Target, the secreted thaumatin-like protein calA from Aspergillaceae: MLFNKIISLAATLATASALPFAPAPRSISGGVTLINNLSQDLYLWSVSGTASPMVTLPAGQSYQETWQINPTGGGISIKIGCSEDGSDVLQYEYTKVGDLLFWDMSSIDLSSGSPLVAAGFDVSIDDSSCDTVTCAPGDVNCSESYQYPDDHNTRACSSSAAYTLTLGTAN

Starting binder, a 117-residue nanobody: EVQLVESGGGLVQPGRSLTLSCAASGFLSYINVVGWYRQAPGKQRELVAAIGNGKKHYADSVKGRFTISRDNAKNSIYLQMNSLRPEDTALYYCAAGRFHEPGVQYWGQGTQVTVSS

This is the structural model for those sequences.
Amino acid sequence: MLFNKIISLAATLATASALPFAPAPRSISGGVTLINNLSQDLYLWSVSGTASPMVTLPAGQSYQETWQINPTGGGISIKIGCSEDGSDVLQYEYTKVGDLLFWDMSSIDLSSGSPLVAAGFDVSIDDSSCDTVTCAPGDVNCSESYQYPDDHNTRACSSSAAYTLTLGTAN
Amino acid sequence: EVQLVESGGGLVQPGRSLTLSCAASGFLSYINVVGWYRQAPGKQRELVAAIGNGKKHYADSVKGRFTISRDNAKNSIYLQMNSLRPEDTALYYCAAGRFHEPGVQYWGQGTQVTVSS
């Protein structure tokens, strides 16, 4: 409906704060949507056996990826950095196996000083039976994201669900 | 580094059972997803079963007949294959992946399963 597209209220500043009426990125079944709620650009690489070309994700924009299959086996990592050099990254990692998605968040390569730590992040899923991730703003040791390789934070849920990674939950 | 060695293959009659084992050297407990694949002559390799974080997946062709399990204490992955059919004849591979090293997958050498009367 026009409710989500029409701001009849250009006459009030309340319509400028009507963020629920701003176009939300469409969720995609069988994929992930990354939302950049930080006030700065983010940089992404979807890595299998080789890294994809870098994608710039401007503040307030979103990126979508349907589940990819790594042709050499193993998983896919979407690496998310605050700079173009790709050395200080948060990772959304996944492996699609038929109707299951194995997935996690990993902070192993993310410095405690990263704006992504300060901003926080979460993963929500349009299937209420799925486990989620919430890392509060400023949590340098979030137990729901891998901090060490021997942590046990891998989750599994439907590969047909729509996953949303929100970067920046600074409440 | 992880190395995988499969065993338990052989020649069996239709309707019989086999248990495949995959012994790992290295830190299997740090591997997030492990699975069994198979490749019949002239066909592409296909996923048979996978297990990770307590969740299991089976190919439609083996559901109800095959069971995957994992024993981290023994660094081993098992495939119990019941009610075997000639169509199950293939070279069976154990595979393991680490999410923290995307693009890295460890493969065994394969163990042959032949189902014929």

The modelled site on calA comprised strands bearing V47, E93 to T95, V97, L100, F102, D104 and A156, bordered by loops that included T72 to G75, I108 and Y146 to T154. Every statement about binding here rests on computed structures and outcomes, with no experimental measurements behind it.

Numbering is sequential along each chain and follows no antibody scheme. Below, target residues are identified as such, and all others belong to the binder. Each mutant was built on the current lead, initially the starting nanobody, and compared with it.

## Mutant 1

I51V/N53T was predicted to make the binder less potent at binding calA than the current lead. Both replacements lay in CDR2. Neither design could be placed reliably on the target, so contacts offered no explanation.

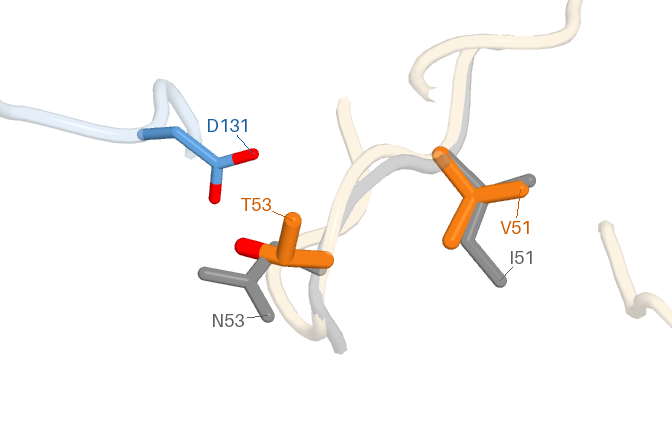
I51V/N53T near target D131, with the earlier binder laid onto the new pose (old side chains gray, new ones orange, target residues blue). Only one of the repeated predictions is pictured each time, with dashes for its possible hydrogen bonds; only those that persist from model to model count as bonds in the text.

## Mutant 2

With K55V/H100L/Q105M, computed binding came out weaker than for the current lead. Three polar side chains, one in CDR2 and two in CDR3, became hydrophobic. The binding mode remained uncertain, and the starting sequence was retained.

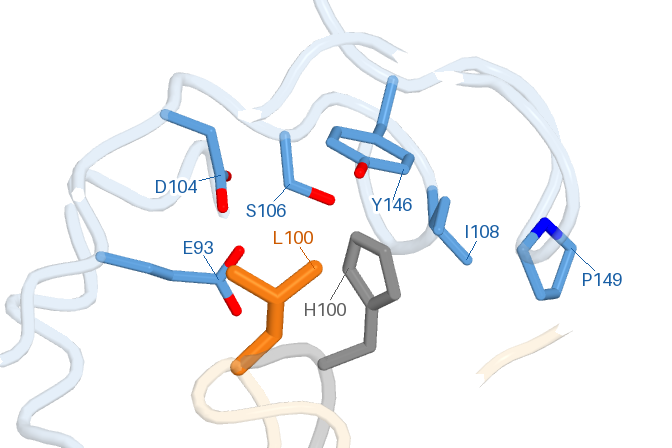
H100L with target E93, D104, I108 and Y146.

## Mutant 3

With G97L/H100R, predicted binding went up, and this CDR3 mutant became the current lead. A well-defined pose emerged, in which L97 rested against target G74 and R100 grazed target Q91, E93 and I108. Leucine may have supplied packing surface that glycine lacked, while arginine may have suited the acidic surroundings. Their contributions could not be separated.

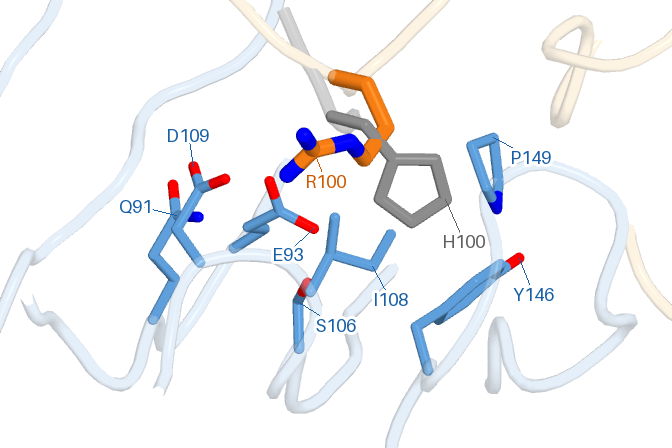
H100R with target Q91, E93, I108 and D109.

## Mutant 4

If Y30T/G52I/R100S were made, the modelling suggested, binding would be severely compromised. In the current lead, Y30 of CDR1 lay against target P149, G52 of CDR2 skimmed target F102 and A156, and R100 sat near target E93. The mutant had no dependable pose. A lost ring, crowding at position 52 or a lost charge could each have contributed.

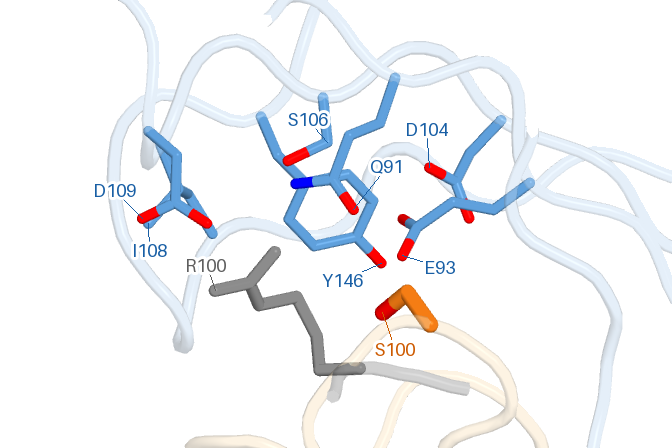
R100S with target Q91, E93, I108 and D109.

## Mutant 5

With Y30F/V33M/G52M, the binder ranked far below the current lead in predicted binding. Y30 and V33 of CDR1 had packed against target P149 and F102, respectively, but the mutant could not be positioned with confidence. Since phenylalanine preserved the ring at position 30, the added bulk of methionines near target F102 was a plausible cause.

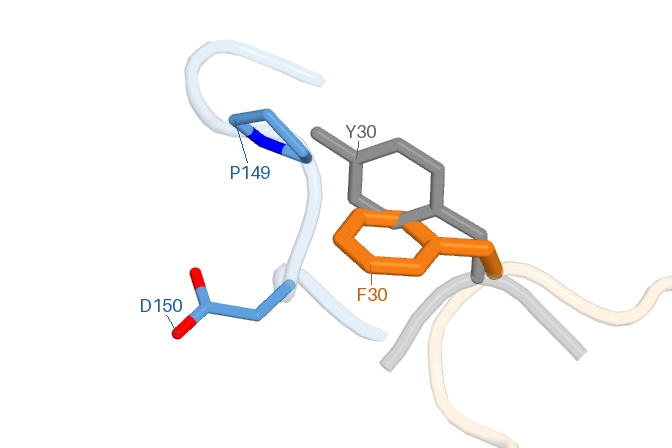
Y30F with target P149 and D150, the mutant laid onto the earlier design's pose.

## Mutant 6

G52M/N53Y was expected to render the binder less potent at binding than the current lead. N53 had formed a hydrogen bond to the backbone of target T154, and no reliable pose survived the two replacements. This part of CDR2 may have had little room for large side chains.

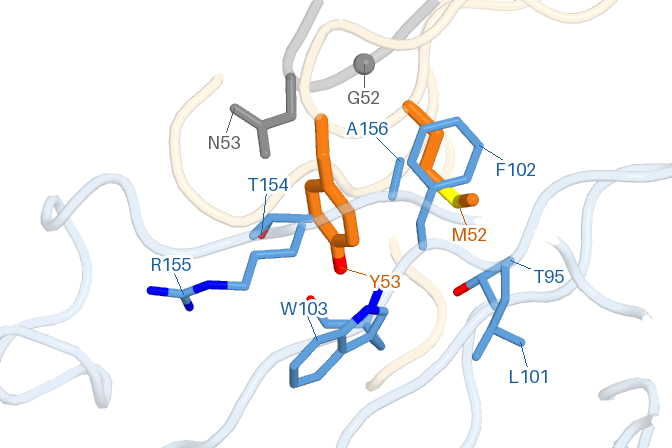
G52M/N53Y with target F102, T154 and A156, the mutant laid onto the earlier design's pose.

## Mutant 7

With S29Y/G52M/R100Q, modelled binding came out much weaker than for the current lead. S29 of CDR1 had only brushed target P149 and D150, and the pose again became uncertain. Every mutant that enlarged G52 shared this result, suggesting a need for glycine's small size or backbone flexibility, although G52 was never replaced alone.

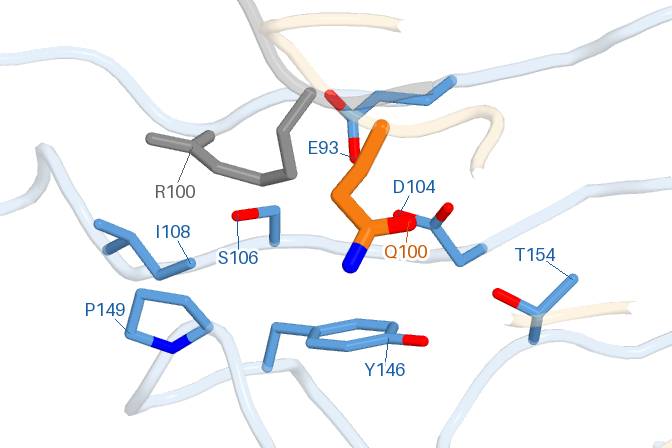
R100Q with target E93, D104, I108 and Y146.

## Mutant 8

With K55V/H57Y/F99L, predicted binding rose sharply, and all three replacements were carried forward. In CDR2, V55 kept the contact with target A156, while Y57 stayed against target V97, G98 and L100 but gave up histidine's hydrogen bond to target D99. In CDR3, F99 had touched target T95 and T154, whereas L99 lay along target E93, Y94 and T95.

Elsewhere, N32 gained a hydrogen bond to target D104, Y30 added packing with target D150, and the N53 hydrogen bond moved from the backbone of target T154 to that of target H152. The smaller leucine may have let neighbouring loops settle, but no replacement could be credited individually.

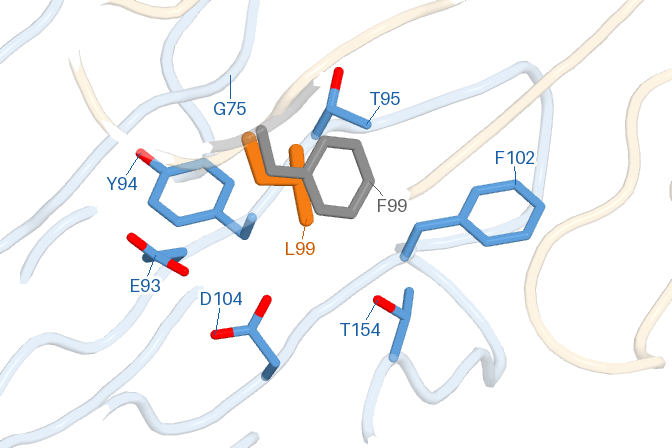
F99L with target E93, Y94, T95 and T154.

## Mutant 9

If I51L/V104L were made, binding would be expected to suffer relative to the current lead. Before and after replacement, position 51 in CDR2 only grazed target F102, as did position 104 in CDR3 with target G74. N53 even regained its bond to the backbone of target T154, so the contacts did not explain the decline.

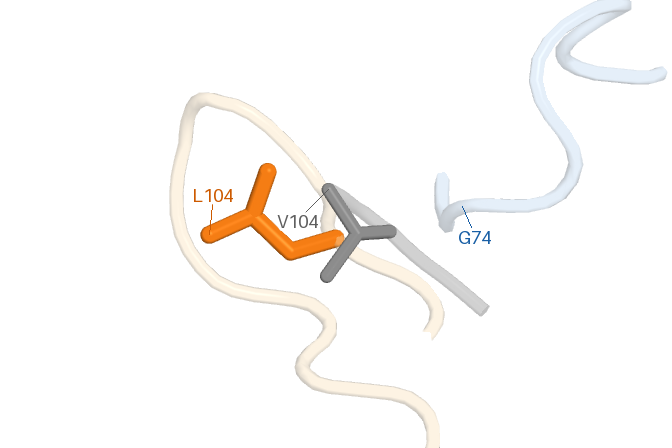
V104L with target G74.

## Mutant 10

With N32D/Q105R, the design was predicted to rank far below the current lead as a binder. N32 in CDR1 had formed hydrogen bonds to target D104 and T154, whereas D32 bonded to target Y146 and T154. Aspartate lacks asparagine's donor group and may have been repelled by target D104. R105 added a bond to the backbone of target G73, but R100 lost a salt bridge to target D109, and the N53 bond shifted from target H152 back to T154.

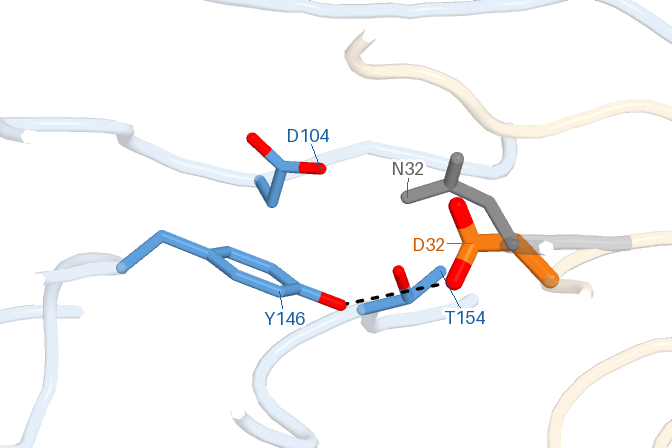
N32D with target D104, Y146 and T154.

## Mutant 11

V34A/K56A was predicted to make the binder more potent at binding calA, and the mutant became the current lead. Position 34 in CDR1 had no consistent target contact with either side chain, and position 56 in CDR2 remained at the fringe of target L100. The contacts did not account for the gain, which may have been indirect.

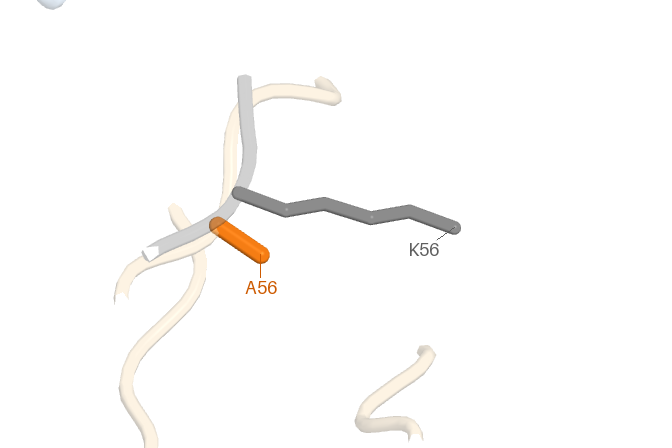
K56A, with no target residue close enough to be drawn.

## Mutant 12

With N32M/N53T/V55Y, computed binding came out far weaker than for the current lead. In that lead, N32 bonded to target D104, Y146 and T154, N53 bonded to the backbone of target H152, and V55 met target A156. The mutant had no trustworthy pose. Methionine could hardly have reproduced the polar network of N32, and the CDR2 replacements may have added to the loss.

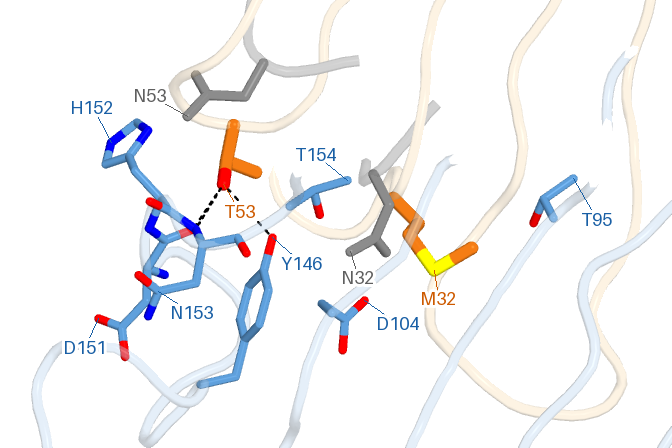
N32M/N53T with target D104, Y146, H152 and T154.

## Mutant 13

With Y30N/N32Y, predicted binding fell steeply. Y30 had covered target P149 and D150, whereas N30 scarcely reached the proline. Y32 still touched target T154 but made none of asparagine's hydrogen bonds. In CDR3, L99 traded target Y94 and T95 for target Y146, and P102 lost target S48. The ring and the amide in CDR1 thus appeared to have distinct roles that could not be swapped.

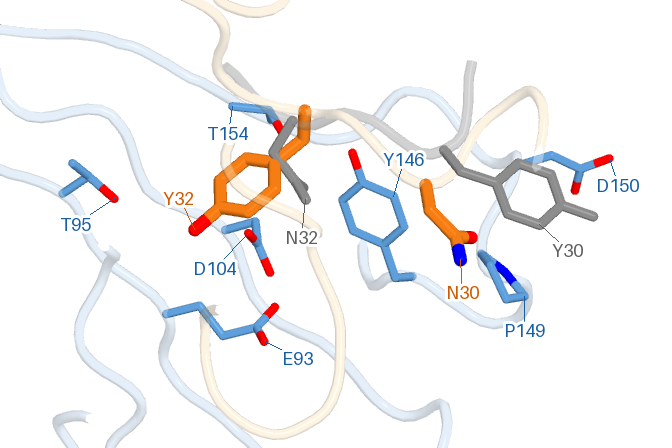
Y30N/N32Y with target D104, Y146, P149, D150 and T154.

## Mutant 14

If V55W/P102N were made, binding would be greatly impaired, according to the prediction. W55 reached beyond target A156 to target F102 and R155 and bonded to the backbone of target T154. In CDR3, N102 exchanged proline's packing against target V47 and S48 for a main-chain hydrogen bond with target G75.

The pose shifted, bringing Y37 onto target V97 and both L97 and L99 onto target F102. However, N32 lost its bond to target D104, N53 its packing with target T154, and Y57 its contact with target V97. The new contacts apparently did not compensate for those they displaced.

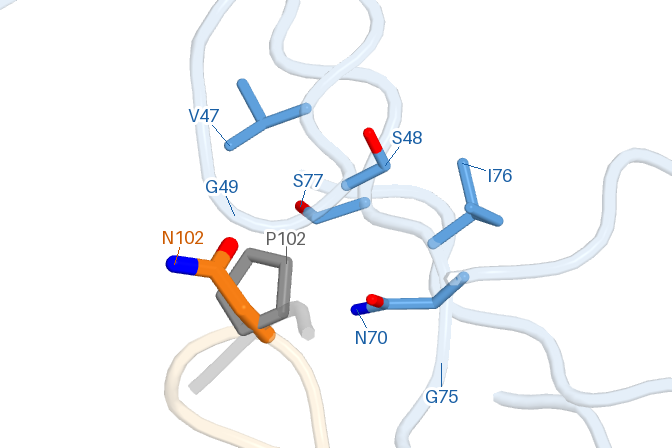
P102N with target V47, S48 and G75.

## Mutant 15

With I51M/R100L, the binder placed far below the current lead in modelled binding. M51, like isoleucine, hardly touched target F102. The leucine at position 100 kept the contact with target I108 and added target P149, but removed a positive charge from an acidic neighbourhood, which may have mattered. Packing was also lost between N53 and target T154 and between P102 and target V47, as was the main-chain bond from G103 to target G75.

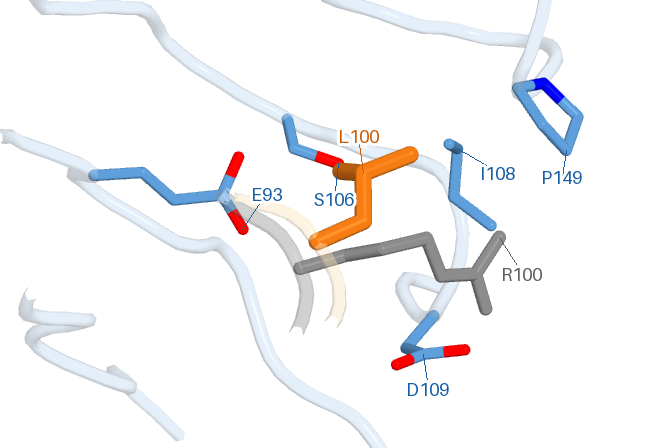
R100L with target E93, I108, D109 and P149.

## Mutant 16

S29F/R100Q was computed to leave the binder less potent at binding than the current lead. F29 packed against target H152, which serine had only brushed, and Q100 touched target P149 as well as I108. However, N32 lost its bond to target D104, and both N32 and N53 lost packing with target T154. Gains at the rim seemed to come at the expense of the centre.

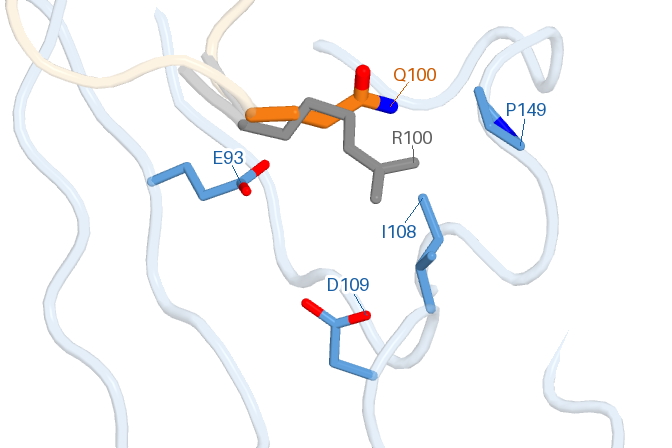
R100Q with target E93, I108, D109 and P149.

## Mutant 17

With N32V/L97I, predicted binding came out weaker than for the current lead. I97 preserved leucine's contacts with target G74 and T95, but V32 only skimmed target D104, Y146 and T154. Y30 also lost packing with target D150, as did L99 with target E93 and Y94. The missing hydrogen bonds at position 32 were the likelier cause, consistent with the other replacements there.

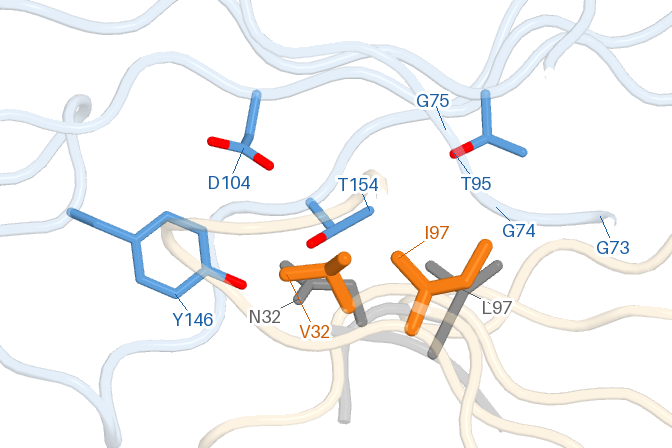
N32V/L97I with target G74, T95, D104, Y146 and T154.

## Final design and site preferences

The best design overall was mutant 11: EVQLVESGGGLVQPGRSLTLSCAASGFLSYINVAGWYRQAPGKQRELVAAIGNGVAYYADSVKGRFTISRDNAKNSIYLQMNSLRPEDTALYYCAALRLREPGVQYWGQGTQVTVSS

It carried V34A/K55V/K56A/H57Y/G97L/F99L/H100R, had a confidently modelled interface and was predicted to bind far better than the starting nanobody.

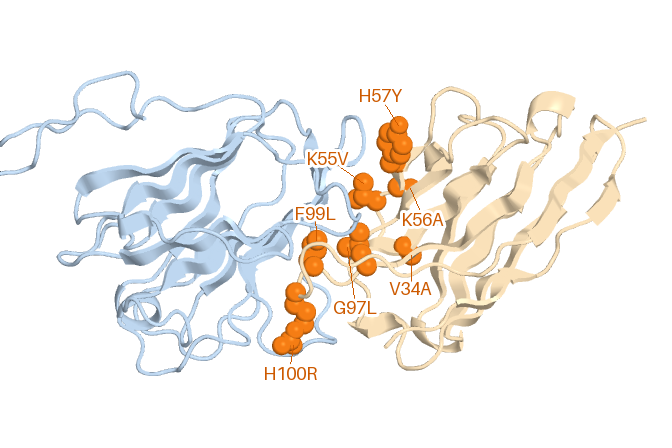
The final complex, with the target pale blue, the binder pale orange and side chains that differ from the start as orange spheres.

Because replacements always came in groups, preferences at single positions remain inferences. At the polar centre, the predictions favored small, neutral amides: N32 bonding to target D104, Y146 and T154, and N53 to the backbone of target H152. Around them, they favored compact nonpolar side chains, with V33 and A50 on target F102, V55 on target A156, and L97 and L99 meeting target T95. Rings suited the margins, with Y30 on target P149 and Y57 joining framework L47 at target V97.

In CDR3, the favored arrangement also placed positively charged R100 by target I108 and its acidic neighbours, and P102 on target V47 and S48. The G103 backbone and Q105 formed hydrogen bonds to the target loop from T72 to G75. Alanine sufficed at positions 34 and 56.

The predictions disfavored mutants that enlarged G52, put an aromatic residue at position 55, or replaced Y30, N32, N53, R100 or P102. Extra contacts did not pay when they came with the loss of the hydrogen bond between N32 and target D104.